The target is a dinitrogenase iron-molybdenum cofactor biosynthesis domain-containing protein from Archaea.

Target sequence: MQEKTIMAVISEDGMLTGVGRAPKVAIIHTKDGKAEKIAEIEVRWGESHETEQEGLHHATIAKFIKEHGVNEVIAGGAGPDMQRMLERLGVKVKFESGNYKDFIN

Starting minibinder sequence: NMLTADQIADVAEFLVGIMFRDVKEGGFSEKQVEESFKVIIELMELFLTQSGLSGKIPELTKMLENRMEKIKEYIRNN

Predicted starting complex, target first:
């Protein structure tokens, strides 16, 4: 039995977008490769990014990821510091385009 | 996603590095530095607790607080 938590980084309409400025995420709990629970959460990282220093912004996102037990991130993209942070957190990163629901089972 | 103590420290150092770069490029107050370190410390506590290393929290927190004070001193002098 394999359990995994996926964070899809999305715009308000569910389309995959960049990590640093995203308004919303979907937290997807999977069991044996099948989505069992999906929760969409307003994070409004785009608003925070414009007013916060980069260090705080990255730390805030890292804390969110760890608090939700995220194993994998699916996003439209990420800047170089964000990619390096996710790598150091041991979080698998996948870049895709389109509605996040097309990339979960 | 179990991290070793070294990997946890590496994440903290990476985040502190980004924050210090922010400070050197200007426009940051001592209060903003304190806010950033509060989040970094909370993140480190979470990592250490989840990895069964909560006994290391005091020494890592003290290390981060010392770095915070040095950065605040940089701001006061520049």
């Amino acid at each position: 039995m394999q359990e995994k938590t996926i964070m899809a980084v999305i715009s308000e309409d569910g389309m995959l977008t960049g990590v640093g400025r995203a308004p919303k995420v979907a937290i997807i709990h999977t069991k044996d490769g099948k989505a069992e629970k999906i929760a969409e959460i307003e994070v409004r990282w785009g608003e925070s990014h414009e007013t916060e220093q980069e260090g705080l912004h990255h730390a805030t996102i890292a804390k969110f990821i760890k608090e939700h037990g995220v194993n994998e991130v699916i996003a439209g993209g990420a800047g170089p510091d964000m990619q390096r942070m996710l790598e150091r957190l041991g979080v698998k990163v996948k870049f895709e385009s389109g509605n996040y629901k097309d990339f979960i089972n | 996603n179990m991290l070793t103590a070294d990997q946890i420290a590496d994440v903290a150092e990476f985040l502190v590095g980004i924050m210090f770069r922010d400070v050197k490029e200007g426009g940051f107050s001592e209060k903003q530095v304190e806010e950033s370190f509060k989040v970094i410390i909370e993140l480190m506590e979470l990592f250490l607790t989840q990895s069964g290393l909560s006994g290391k929290i005091p020494e890592l927190t003290k290390m981060l607080e010392n770095r915070m004070e040095k950065i605040k001193e940089y701001i006061r002098n520049n």

All structures and effects on binding described here are computed, not measured.

## D22T

Binder D22, in helix 1, rests against target Q53 and E54 and hydrogen-bonds to the backbone of E54 and G55. What does D22T do?

Prediction: The mutant comes out behind the starting sequence, which remains the working design. T22 touches target E54 and hydrogen-bonds to Q53, but the bonds to the backbone disappear and other contacts around Q53 rearrange. Threonine probably cannot replace aspartate's grip on the start of the target helix.

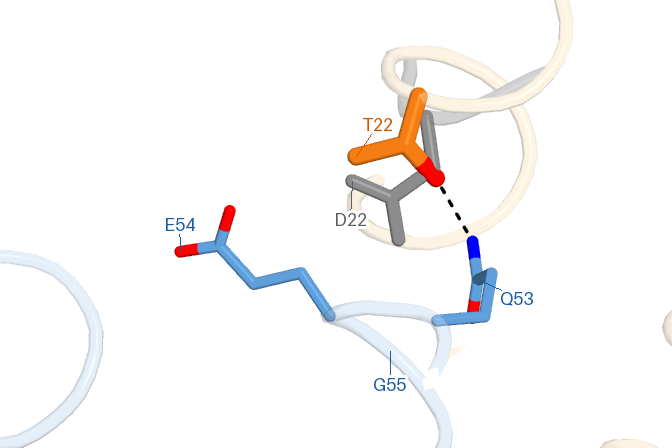
D22T beside target Q53, E54 and G55, with the old side chain gray, the new one orange and target residues blue. Only one of the repeated predictions is pictured each time, with dashes for its possible hydrogen bonds; a bond that most other predictions lack is treated as absent in the text.

## Q50F

In helix 2, binder Q50 only grazes target K66. How does the aromatic ring of Q50F fare?

Prediction: The mutation is predicted to be harmful and is dropped. F50 lies against target K66, but contacts elsewhere vanish, including the salt bridge from binder D10 to target R88. Those losses may outweigh the added packing.

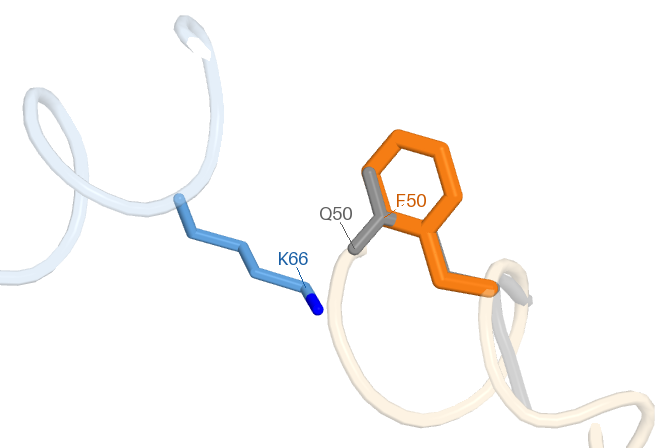
Q50F with target K66.

## D10W

Binder D10, in helix 1, forms a salt bridge with target R88. What follows when D10W removes the charge?

Prediction: The change is predicted to be harmless but no improvement, so D10 stays. W10 lies against target R84 and R88, and binder Q7 gains a hydrogen bond to the R88 backbone, while some other packing is lost. Tryptophan's broad face suits arginine and may compensate for the salt bridge.

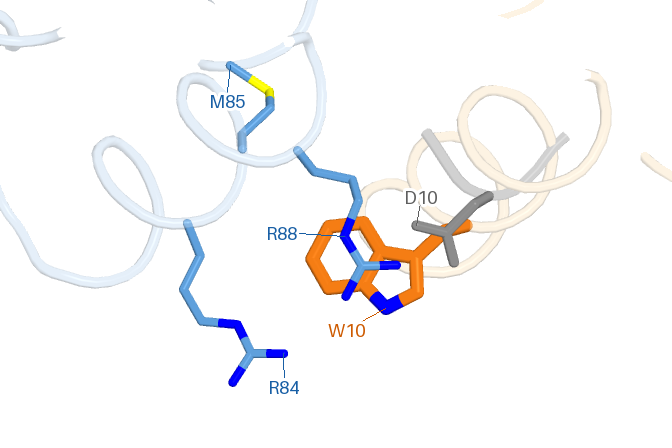
D10W with target R84, M85 and R88.

## L46I

Binder L46, in helix 2, leans on target K66 and E67. Does moving its branch point with L46I matter?

Prediction: L46I comes out ahead and enters the working design. I46 keeps both partners and also reaches target K63, although binder Q32 and E35 lose their contacts with target Q53 and L56, respectively. Isoleucine may fit better along the hydrocarbon stems of the charged side chains.

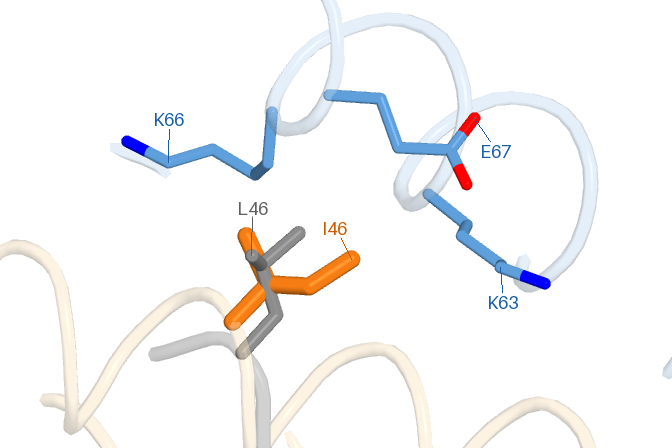
L46I with target K63, K66 and E67.

## Q50G

In the working design, binder Q50 now hydrogen-bonds to the backbone of target K66. What if Q50G removes the side chain?

Prediction: This mutant falls far behind and is set aside. G50 has no lasting contact with the target, and binder L43 loses touch with target K66. Besides giving up the hydrogen bond, flexible glycine probably destabilizes helix 2.

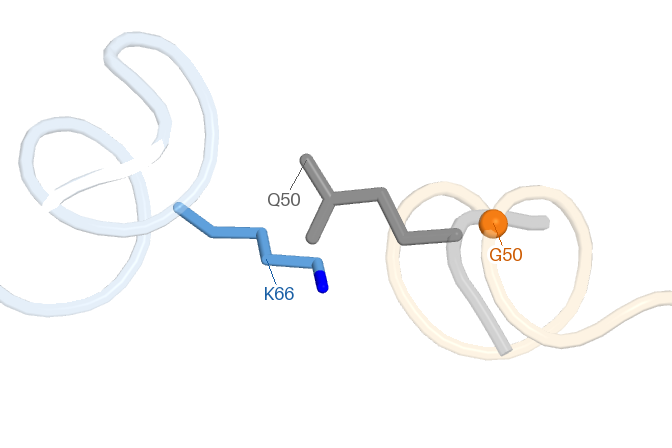
Q50G with target K66.

## F14W

Binder F14, in helix 1, sits among target D81, R84, M85 and R88. How does the site respond to the larger ring of F14W?

Prediction: The mutation is predicted to be very harmful, and F14 stays. The binder cannot be placed reliably on the target, so there are no new contacts to interpret. Tryptophan may be too bulky for a site that closely matches phenylalanine.

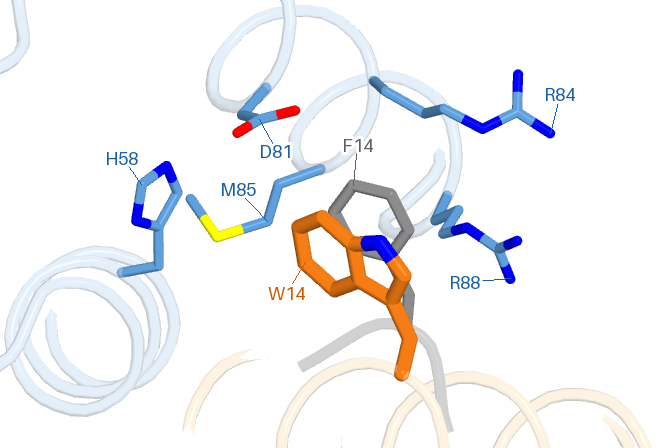
F14W with target H58, D81, R84, M85 and R88.

## Q50S

What happens when Q50S puts a small polar residue where binder Q50 hydrogen-bonds to the backbone of target K66?

Prediction: Serine comes out behind, so glutamine is retained. S50 only brushes target K66, and binder L43 again loses its contact with that lysine. Serine can form hydrogen bonds but seems too short to make this one.

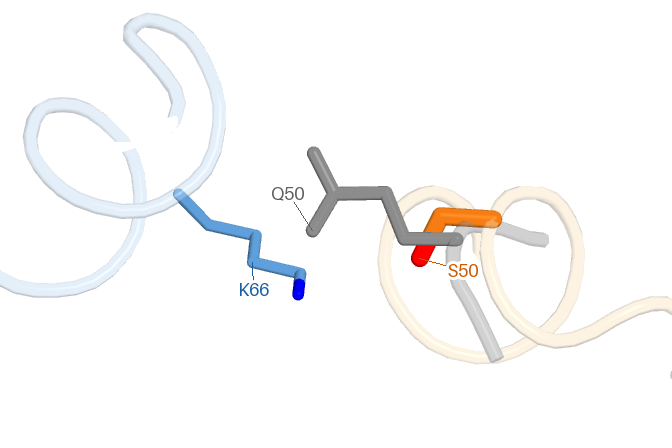
Q50S with target K66.

## V39M

Binder V39, in helix 2, nestles against target L56 and A59. What comes of lengthening it with V39M?

Prediction: The mutant lands far behind the working design and is discarded. M39 touches the same target residues, but packing is lost between binder L15 and target M85, binder E42 and target K63, and binder L43 and target K66. The longer side chain may wedge the surfaces out of alignment.

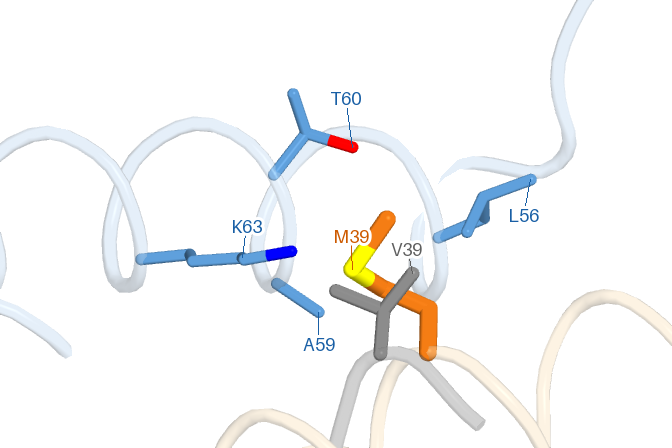
V39M with target L56, A59, T60 and K63.

## D10K

Binder D10 still pairs with target R88. What is the effect of reversing its charge with D10K?

Prediction: The reversal is predicted to be strongly harmful and is not kept. K10 hardly reaches target R88, and binder V11 loses contact with target L89. Since tryptophan is tolerated here, the likely problem is repulsion from the arginine, with no new packing to offset the lost bridge.

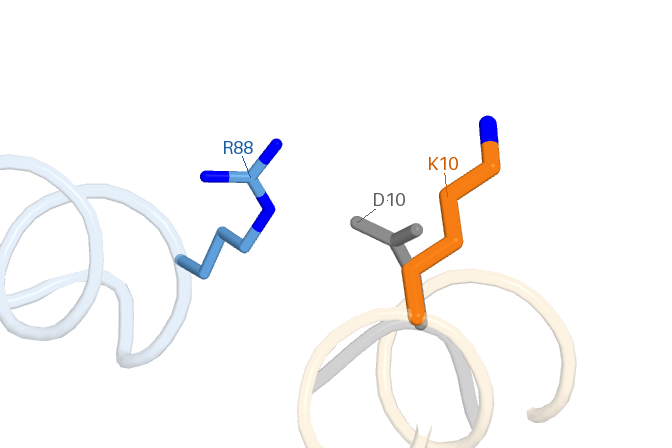
D10K with target R88.

## R21D

Binder R21, in helix 1, makes a salt bridge with target D81. How does R21D compare?

Prediction: It comes out far behind, leaving R21 in place. D21 finds no steady partner, binder D22 loses its hydrogen bond to target G55, and some helix 2 packing disappears. Placing an acid near target D81 probably introduces repulsion.

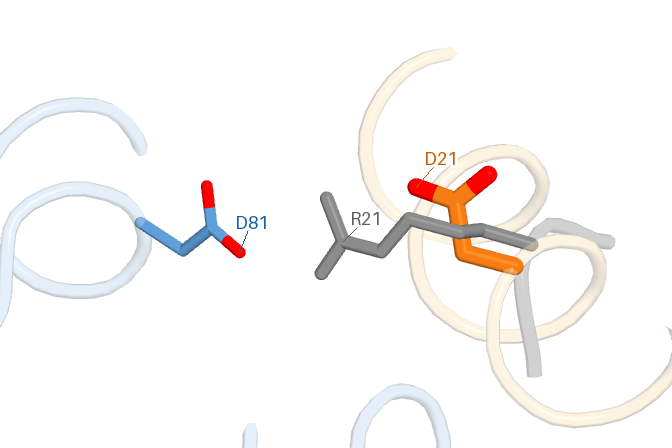
R21D with target D81.

## E42S

In helix 2, binder E42 lies along target K63 and forms a salt bridge with it. What does E42S change?

Prediction: The mutation is predicted to be harmful, so E42 remains. S42 still touches target K63 and hydrogen-bonds to it. A neutral hydroxyl is presumably a poorer partner for lysine than a negatively charged carboxylate.

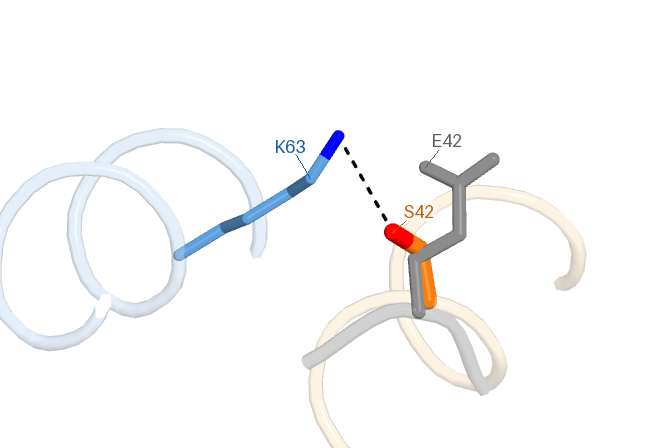
E42S with target K63.

## I18N

Binder I18, in helix 1, contacts target E54, G55, H58 and D81. How does I18N, polar and of similar size, perform?

Prediction: The mutant trails by a wide margin and is dropped. No dependable bound arrangement emerges. Although several of the neighbors are polar, the site probably needs a nonpolar surface, because burying an amide without hydrogen-bond partners is costly.

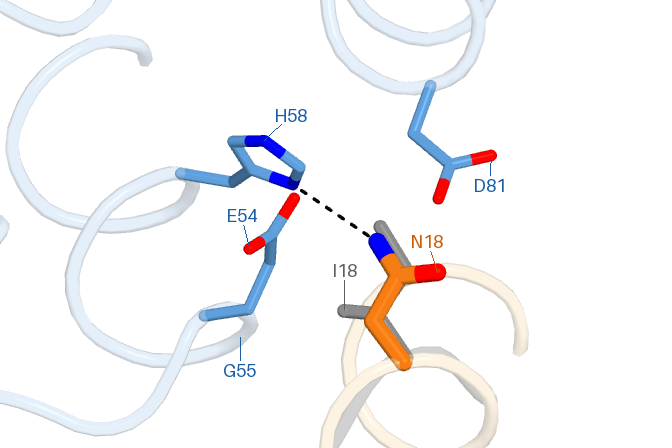
I18N with target E54, G55, H58 and D81.

## F14K

The ring of binder F14 meets target D81, R84, M85 and R88. What if F14K substitutes a flexible, positive side chain?

Prediction: F14K is predicted to be very harmful, and the working design is unchanged. The binder's position on the target becomes uncertain. Lysine could in principle pair with target D81, but it likely fills the site poorly and is repelled by the arginines.

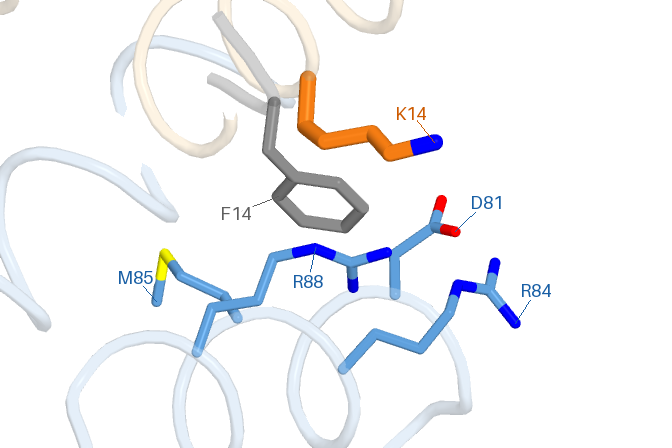
F14K with target D81, R84, M85 and R88.

## F28I

Binder F28, in the loop between helices 1 and 2, rests on target Q53. Where does F28I rank?

Prediction: It comes out far ahead and joins L46I in the working design. I28 also rests on target Q53, so the contacts do not explain the gain. One possibility is that a smaller, branched side chain lets the loop settle more comfortably.

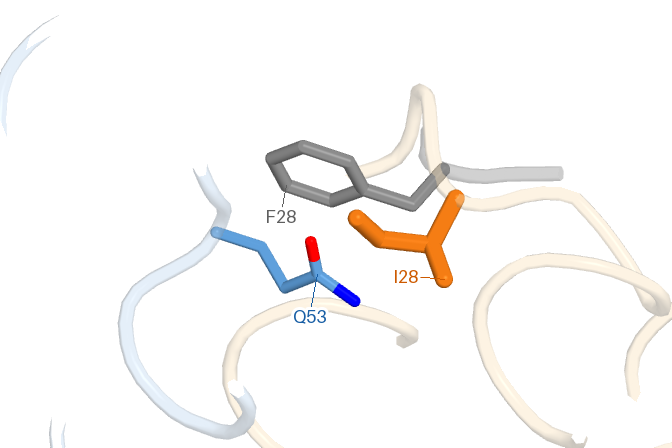
F28I with target Q53.

## F47M

Binder F47, in helix 2, touches target K66 and L89. What results when F47M trades the ring for an unbranched chain?

Prediction: The mutation is predicted to be helpful and is carried forward with F28I/L46I. M47 keeps the contact with target K66 but gives up L89. The benefit is not evident from the contacts, though flexible methionine may fit with less strain.

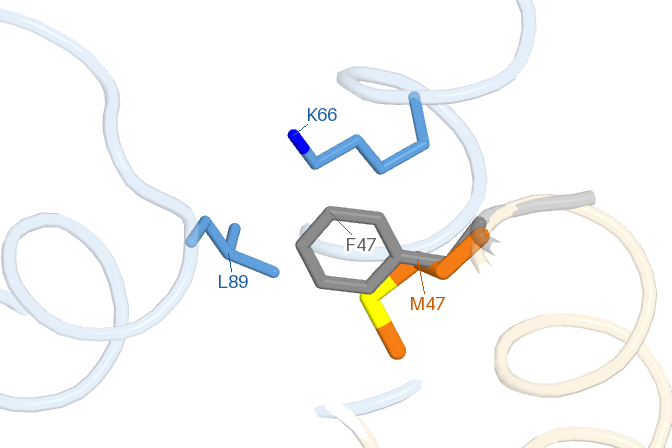
F47M with target K66 and L89.

## I18L

Binder I18 sits against target E54, G55, H58 and D81. Does switching to its isomer with I18L make a difference?

Prediction: The two come out about level, and the working design keeps I18. L18 touches only target H58 and D81. Taken with I18N, this suggests that hydrophobic character matters more here than exact branching.

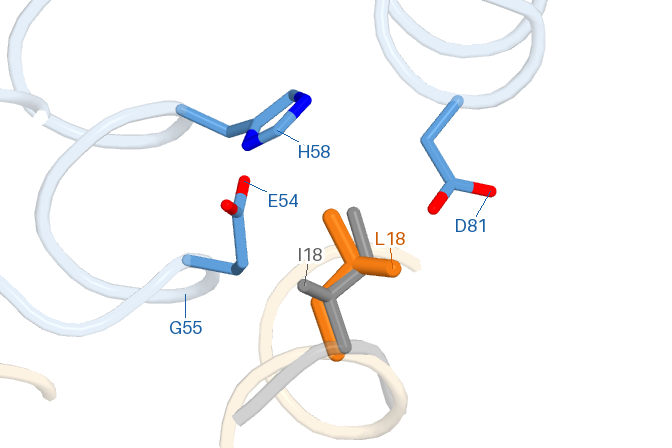
I18L with target E54, G55, H58 and D81.

## R21Y

What happens when R21Y puts an uncharged ring where binder R21 forms its salt bridge with target D81?

Prediction: The swap is predicted to be harmless, but brings no gain and is not adopted. Y21 has no persistent target contact, and binder D22 loses its packing with target Q53 and E54 and its bond to G55. The bridge thus appears dispensable in this working design, suggesting that R21D suffers mainly from its negative charge.

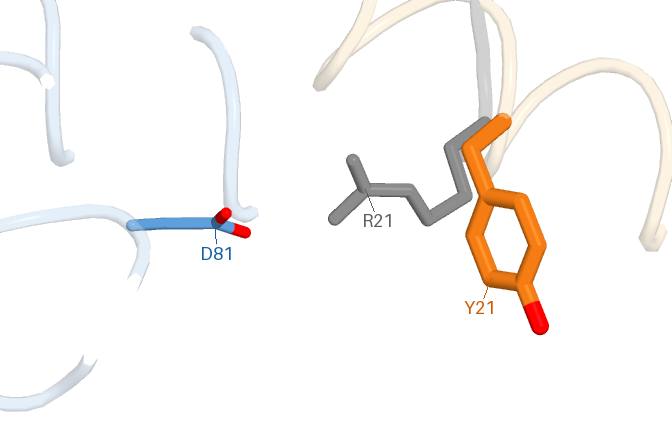
R21Y with target D81.

## M68E

Binder M68, in helix 3, makes no stable contact with the target. What does adding a charge with M68E do?

Prediction: The mutant comes out roughly even with the working design, and M68 stays. E68 does not engage the target either, which probably explains why so little changes.

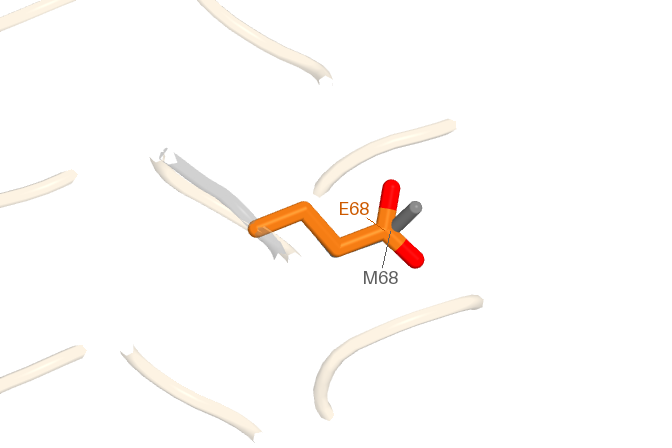
M68E, with no target residue near enough to be drawn.

## The resulting design

The best design in the series is F28I/L46I/F47M. It comes out far ahead of the starting sequence in the prediction, and its interface is modelled with confidence.

Final sequence: NMLTADQIADVAEFLVGIMFRDVKEGGISEKQVEESFKVIIELMEIMLTQSGLSGKIPELTKMLENRMEKIKEYIRNN

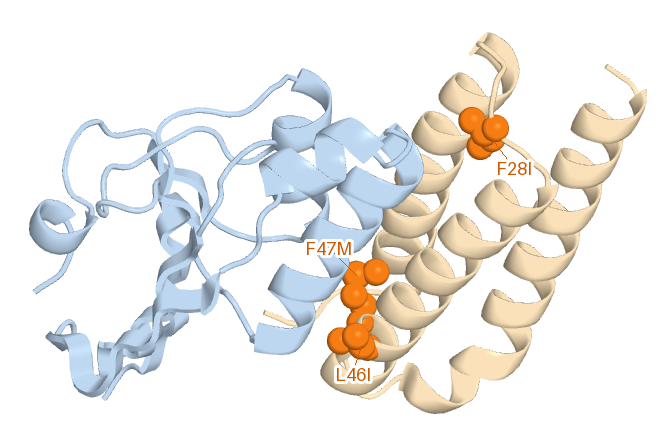
The whole final complex, with the target pale blue, the binder pale orange and the side chains of F28I/L46I/F47M as orange spheres.

## What does this target want from a binder?

The predictions favor a hydrophobic face on binder helix 1, where V11, F14, L15 and I18 cover the target around H58, M85 and R88. Phenylalanine is strongly preferred to tryptophan or lysine at binder position 14, while position 18 accepts isoleucine or leucine but not asparagine. In the binder's loop, isoleucine at 28 does much better than phenylalanine beside target Q53.

Along binder helix 2, they favor compact valine at 39 against target L56 and A59, and isoleucine at 46 and methionine at 47 near target K66. Extra bulk, as in methionine at 39, is best avoided.

Among the binder's polar residues, the predictions favor D22 for the backbone of target E54 and G55, E42 for the charge of target K63, and Q50, rather than a short or aromatic residue, for the backbone of target K66. Binder positions 10 and 21 can exchange their salt bridges for tryptophan and tyrosine, respectively. What to avoid there is a like charge: lysine facing target R88, or aspartate facing target D81.